Mutations in a minibinder against a Pasteurellaceae putative zinc-finger protein

The target was a putative zinc-finger domain-containing protein from Pasteurellaceae, or possibly one domain of it. Its site was an extended helical surface, with hydrophobic side chains bordered by polar and charged ones, and the binder was a three-helix design of 68 residues.

Target sequence: MHCRQATRIISDSHERPLTLQEKVGLRLHLVTCPHCRNFKQNCGKLSQLMKEFAKNSKNKKAEVLSFRTNIASSIPLLKK

Starting binder: MEEAEKIFKSMVENHSKMGLSPDELFTIVKKFIKSQAKKLRKKMSKSIAEELEEAMIESFEMVLNALN

Predicted complex (target, then binder):
Amino acid sequence: MHCRQATRIISDSHERPLTLQEKVGLRLHLVTCPHCRNFKQNCGKLSQLMKEFAKNSKNKKAEVLSFRTNIASSIPLLKK
Amino acid sequence: MEEAEKIFKSMVENHSKMGLSPDELFTIVKKFIKSQAKKLRKKMSKSIAEELEEAMIESFEMVLNALN
């Protein structure tokens, strides 16, 4: 199983149940690939972050705008 | 907010080590964000979920382009 397959399967697991073959193959890959483990962890963190935004309804638009601003301001530091 | 930037940076920094092109990574992450936003529409305002989806996708694309 290549990292391309593993990352696709990790993303798909949040939309649909995985087959037994997918679960086993992904688990074996994750034992041997720390980068795909990191990706799986990041997907989980991102899902939880989005759920937390949804729960905080009073300031959702302000929080979304602030999020865009923070990312935009850090972009020049990240380029080259 | 800072947590989202950290997550995106980690995803982008690891993509080359996983053998993924930037385009492949963007497609996978975009699909994931859309999927999560779709689930959230059932529990929150549709317009807020769409704004969060767009902001997250745009922010990830910005980080992806900045690091490549």

All structures and binding outcomes came from calculation, not experiment. Each candidate was made from, and compared with, the best design so far, called the parent. Residues belong to the binder unless labelled as the target's.

1. I48V+A55G+E58D+A66I altered helix 3, where I48 lay against target K60, A55 and E58 met target R68, and A66 touched target I75. The candidate came out level in the prediction and was set aside. I66 additionally reached target K79 and D58 kept the salt bridge, but V48 and G55 made only glancing contact, so gains and losses may have cancelled.

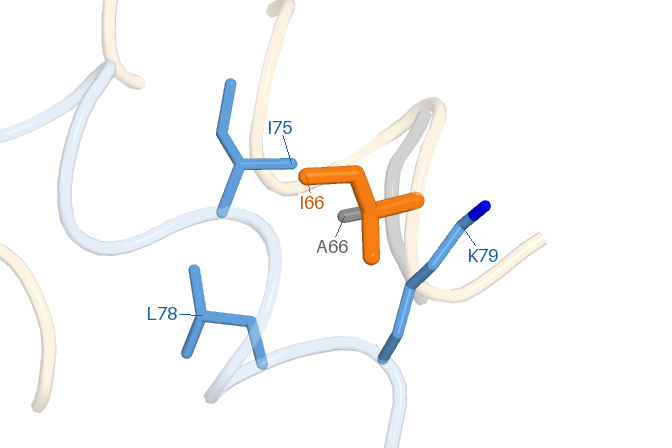
A66I with target I75, L78 and K79; close-ups show the old side chain in gray, the new in orange and target residues in blue. These views use one predicted model apiece and draw its polar contacts as dashes; a bond that most other predictions lack is treated as absent in the text.

2. In F32L+L40E+M44W+E58A, F32 had contacted target S11, H14, C43 and L46, L40 and M44 had flanked target A54, and E58 had paired with target R68. The prediction was essentially unchanged, and the parent stayed. L32 retained only target H14 and C43, E40 lost target M50, and the salt bridge disappeared. W44 reached target K55, perhaps compensating.

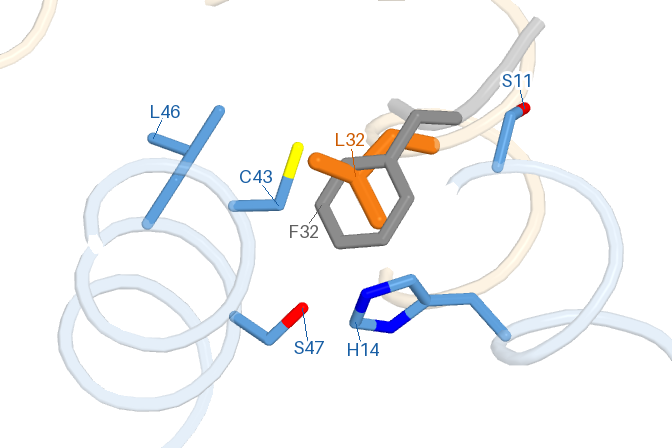
F32L with target S11, H14, C43, L46 and S47.

3. E5I+S10E+K43E+S59A replaced the hydrogen-bonding partners of target S74 (E5) and target N38 and N42 (S10), the unengaged K43, and S59, which rested on target F67 and I71. This candidate finished about even with the parent, which was retained. I5 met target L78, E10 still bonded to target N42, and A59 stayed on target I71, suggesting some tolerance at these positions.

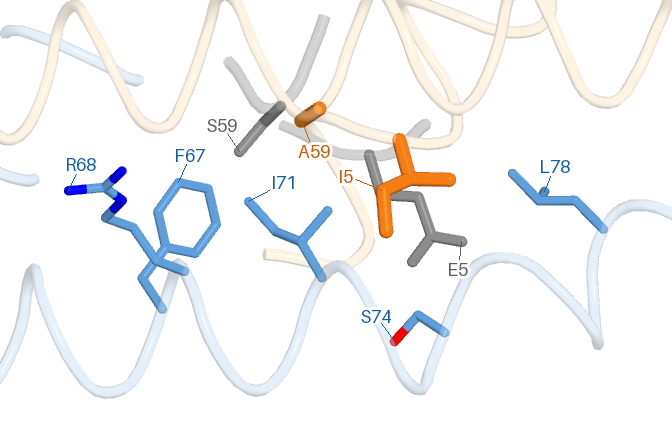
E5I and S59A with target F67, I71, S74 and L78.

4. Before E5K+F8M+S45G+I48D, E5 touched target I71 and S74, F8 target L46, and I48 target K60; loop residue S45 had no steady partner. The candidate came out neither ahead nor behind and was dropped. K5 hydrogen-bonded to target N70 and S74 and D48 remained against target K60, while the looser fit of M8 may have offset any benefit.

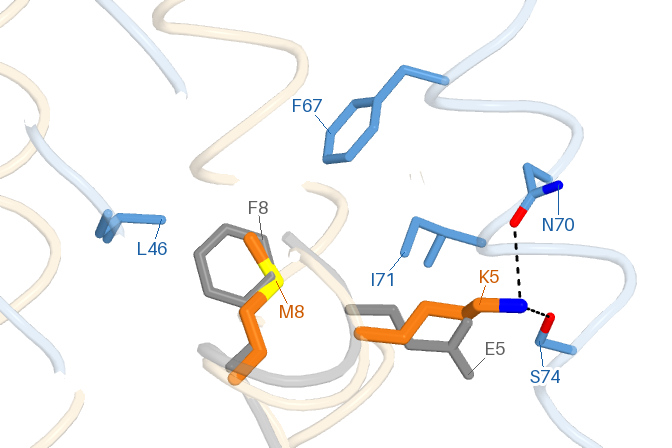
E5K and F8M with target L46, F67, N70, I71 and S74.

5. K6P+K17G+F32L+Q36E changed the unengaged K6, K17 beside target H35, F32 beside target H14 and C43, and Q36, which hydrogen-bonded to target S47. It came out ahead in the prediction and became the parent. E36 bonded to both target H14 and S47, and N14 gained bonds to target H35, which G17 scarcely reached. These polar links plausibly helped, although no mutation was tested alone.

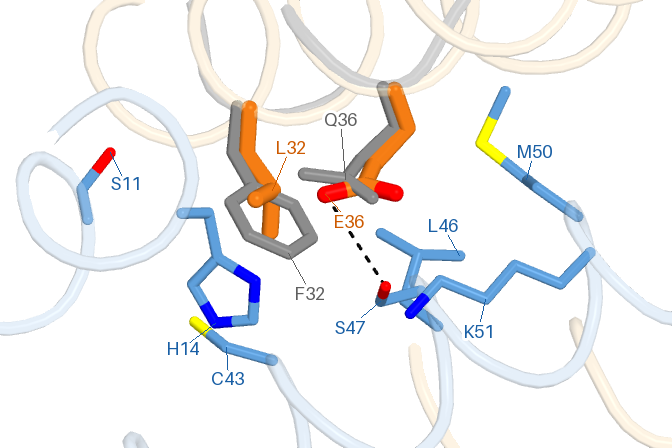
F32L and Q36E with target H14, C43, S47 and M50.

6. A4W+N14L+L20Y+L32E acted where A4 met target F67, N14 bonded to target H35 and N38, L20 covered target R4 and T7, and L32 touched target H14 and C43. The prediction put it behind the parent. W4 spread over more hydrophobic surface, and Y20 and E32 formed hydrogen bonds, but leucine could not reproduce those of N14. That loss, or partial burial of the E32 charge, may have outweighed the additions.

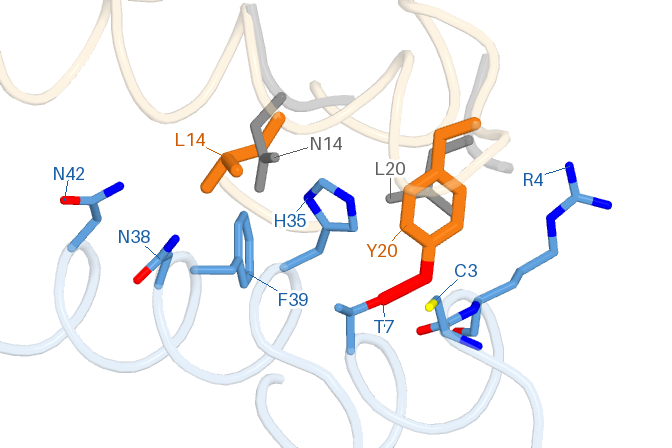
N14L and L20Y with target R4, T7, H35, N38 and F39.

7. N14E+S35R replaced the same asparagine and a helix 2 serine lying against target E15. The pair came out behind and was discarded. R35 bonded to the backbone of target H14. E14 still bonded to target H35 and N38 but lost the link to the histidine's backbone, possibly because a carboxylate, unlike an amide, cannot donate a hydrogen bond.

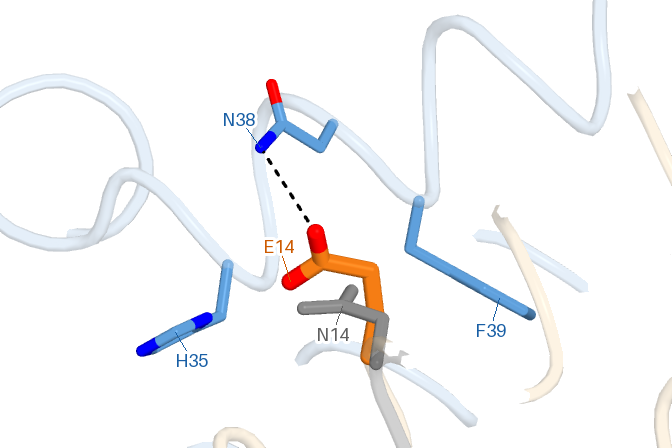
N14E with target H35, N38 and F39.

8. In E5K+K31H, E5 had rested on target I71 and S74, and K31 had formed salt bridges with target D12 and E15. This candidate moved ahead in the prediction, and both mutations were carried forward. K5 added a hydrogen bond to target S74, while H31 bonded to both acids and touched target S11. Since E5K had brought no net gain in candidate 4, the benefit may have depended on H31 or on the changed background.

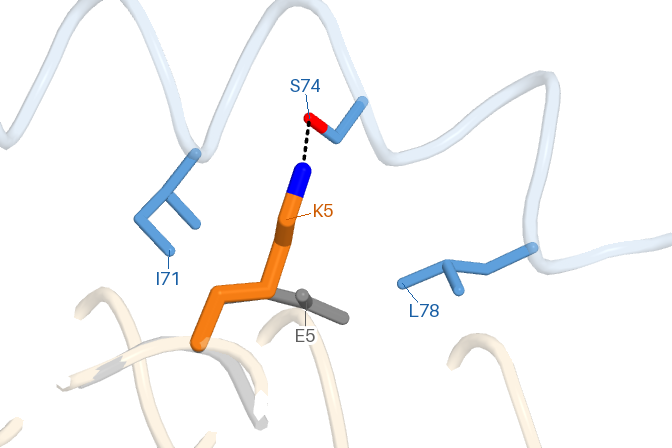
E5K with target I71, S74 and L78.

9. I7N+E24Q+E54Q+E58Q put amides in place of I7, which sat against target N42, K45 and L46, and of glutamates paired with target R4 (E24) and target R68 (E54, E58). It fell far behind in the prediction. N7 made just a backbone hydrogen bond to target N42, and those salt bridges vanished. Lost hydrophobic burial and lost charge pairing probably both contributed.

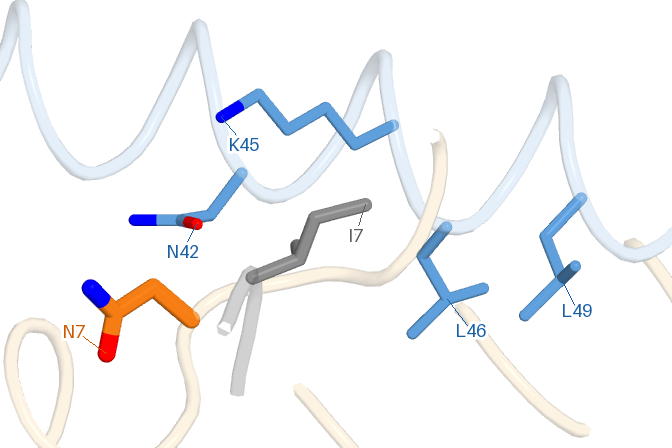
I7N with target N42, K45, L46 and L49.

10. N14G+K39S+I48L+E54I involved N14 at target H35 and N38, K39 at the backbone of target H14, I48 at target F53 and K60, and E54 at target R68. The candidate came out behind. L48 lay along target K60 and K61, but the other new residues had no lasting partners. Removing several polar interactions together was the likely cost, and glycine may also have loosened helix 1.

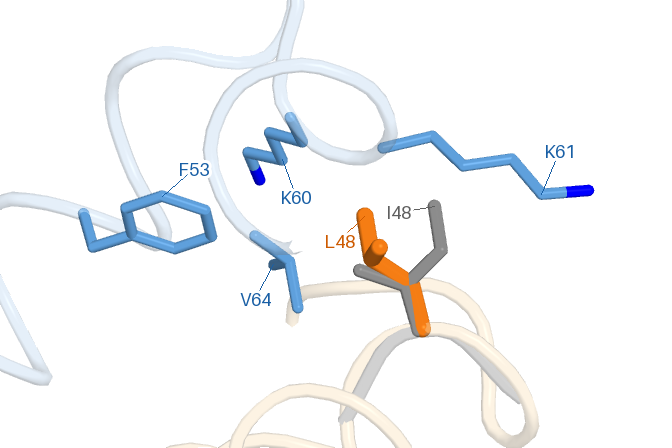
I48L with target F53, K60, K61 and V64.

11. Before M18A+L20V+K43I+I48D, M18 contacted target T7, H35, C36 and F39, L20 target R4 and T7, and I48 target F53 and K60; K43 was free. The prediction placed the candidate ahead, making it the parent. Although A18 and V20 touched less, I43 settled against target A54 and K55, and D48 formed a salt bridge with target K61. These additions may have supplied the gain; that bridge had been absent when D48 appeared in candidate 4.

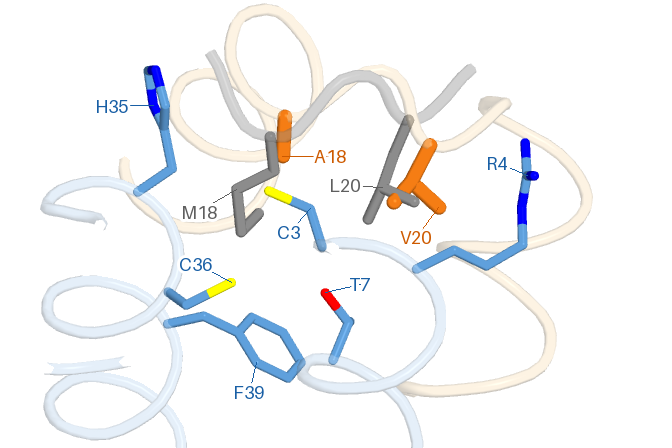
M18A and L20V with target R4, T7, H35, C36 and F39.

12. I28Q+V63A+A66Y+L67A changed I28, next to target T7, and the end of helix 3, where V63 and L67 met target L78 and A66 met target I75 and K79. It came out far behind. Q28 gained hydrogen bonds and Y66 stayed on target I75, but neither alanine reached target L78. Uncovering this hydrophobic patch was a likely cause, though the polar Q28 may have shared responsibility.

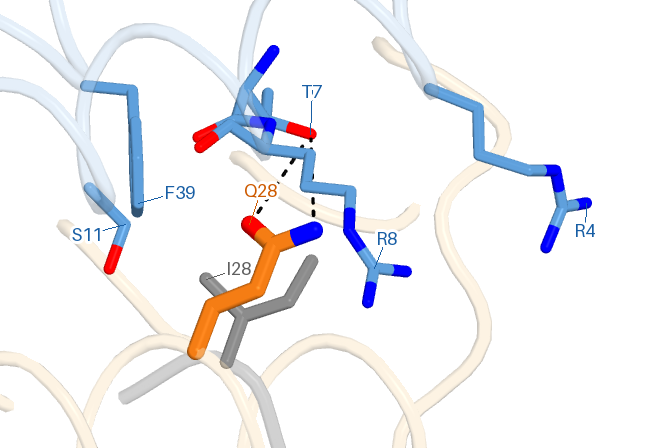
I28Q with target T7, R8, S11 and F39.

13. In M11A+V20L+I28F+I33T, M11 had nestled among target F39, N42, C43 and L46, I28 had touched target T7, and V20 and I33 had made marginal contact. The candidate landed far behind in the prediction. Its placement on the target was too uncertain to assign contacts. A cavity left by methionine or crowding by F28 could have been responsible, but both ideas remained conjecture.

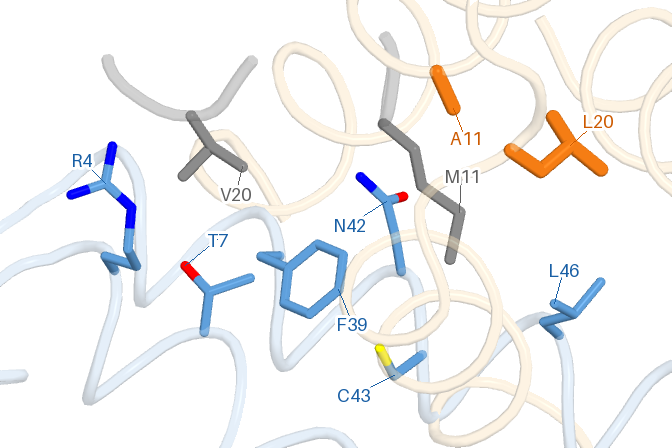
M11A and V20L, overlaid on the parent's pose, with target R4, T7, F39, N42, C43 and L46.

14. E24D+T27S+S35T+V63I made conservative changes to E24, paired with target R4, the unengaged T27, S35, which grazed target H14 and E15, and V63, on target L78. It came out ahead and was adopted. D24 preserved the salt bridge, T35 sat more firmly against target E15, and I63 spanned target I71 and L78. The added carbon at positions 35 and 63 may have filled small gaps.

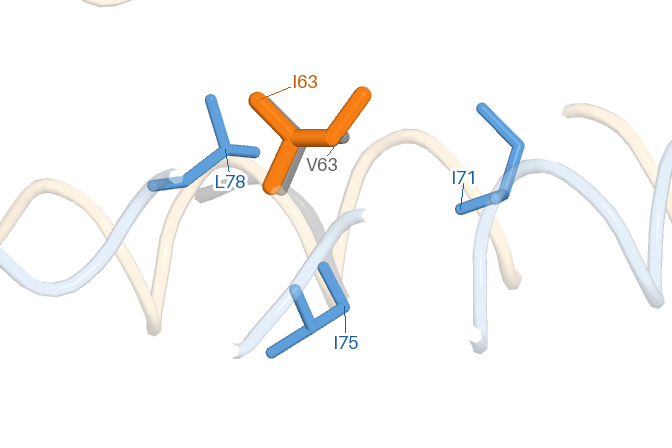
V63I with target I71, I75 and L78.

15. S10N+G17K+L32F+I43L affected hydrogen bonds from S10 to target N38 and N42 and from the G17 backbone to target H35, along with L32 at target H14 and C43 and I43 at target A54 and K55. The prediction left it behind the parent. N10 and L43 kept the same partners, and F32 regained target S11 and L46. However, the backbone bond at position 17 and the bond from E36 to target H14 were lost, which perhaps mattered more.

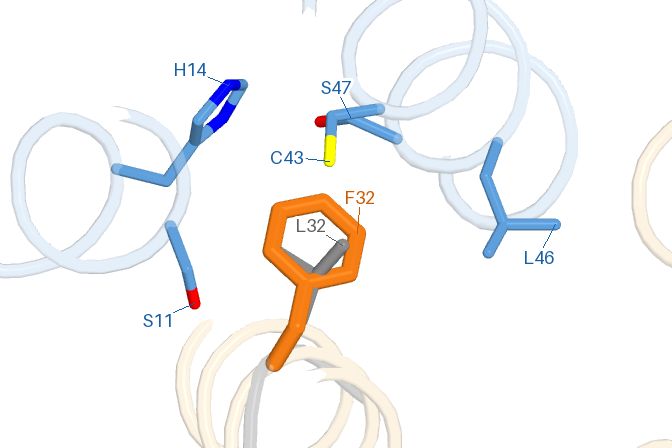
L32F with target S11, H14, C43, L46 and S47.

16. E2N+S59A replaced E2, which had no steady partner, and S59, which faced target F67 and I71. The result was about level, so the parent stood. N2 remained free and A59 kept both neighbours. As in candidate 3, the serine hydroxyl appeared dispensable on this nonpolar surface.

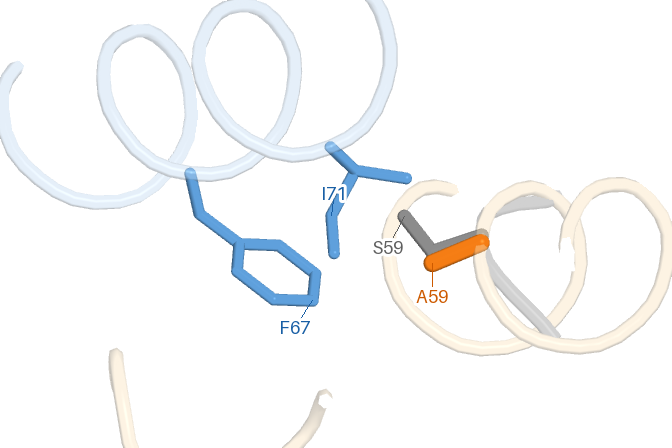
S59A with target F67 and I71.

17. K5E+T35S+I43E+D48I changed K5 at target I71 and S74, T35 at target E15, I43 at target A54 and K55, and D48 at target K60 and K61. This combination came out behind. E5 bonded to target S74, but S35 and E43 only brushed the surface, and I48 could not form a salt bridge. Looser packing and the lost charge pair offered a reasonable explanation.

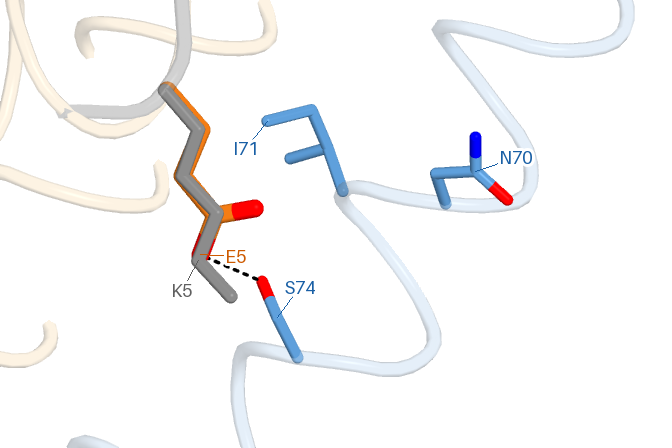
K5E with target N70, I71 and S74.

18. Before V20S+A37I+A55L+M56F, V20 touched target C3, A37 skimmed target M50, A55 met target R68, and M56 lay on target L46 and M50. The candidate came out far behind in the prediction. S20 lost target C3, yet I37 pressed against target M50, L55 reached target V64 and F67, and F56 added target L49. The contacts did not readily explain so large a drop; the extra bulk may have strained the fit between helices.

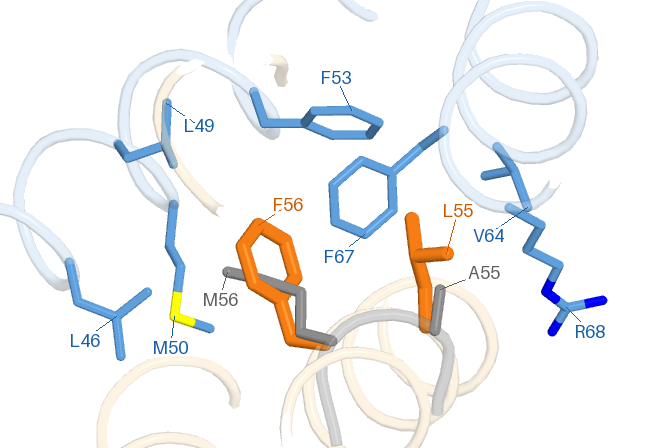
M56F and A55L with target L46, L49, M50, V64 and F67.

Candidate 14 was the best design overall and came out far ahead of the starting binder in the prediction. It combined the mutations of candidates 5, 8, 11 and 14.

Final binder: MEEAKPIFKSMVENHSGAGVSPDDLFSIVKHLIKTEAKKLRKIMSKSDAEELEEAMIESFEMILNALN

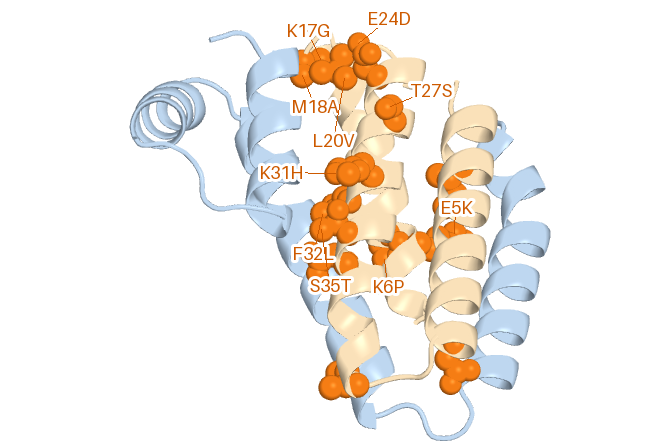
The final complex, with the target in pale blue, the binder in pale orange and side chains that differ from the start as orange spheres.

The predictions favored a hydrophobic face built mostly of medium-sized side chains: I7, F8 and M11 along target F39 to L46; L40, I43, L52 and M56 around target M50 to K55; and M62, I63 and L67 over target I71 to L78. Small residues sufficed at positions 17, 18, 55 and 59.

Around that face, the favored designs placed acids opposite the target's basic residues, with D24 at target R4, D48 at target K61, and E54 and E58 at target R68. They also supplied hydrogen bonds through H31 at target E15, E36 at target H14 and S47, and N14 at target N38; every candidate that replaced N14 came out behind.

The predictions disfavored combinations that shrank the hydrophobic residues at positions 11, 63 and 67, made position 7 polar while neutralizing the acids, or added bulk at positions 37, 55 and 56. Because mutations were made in groups, these preferences for individual positions remained inferences.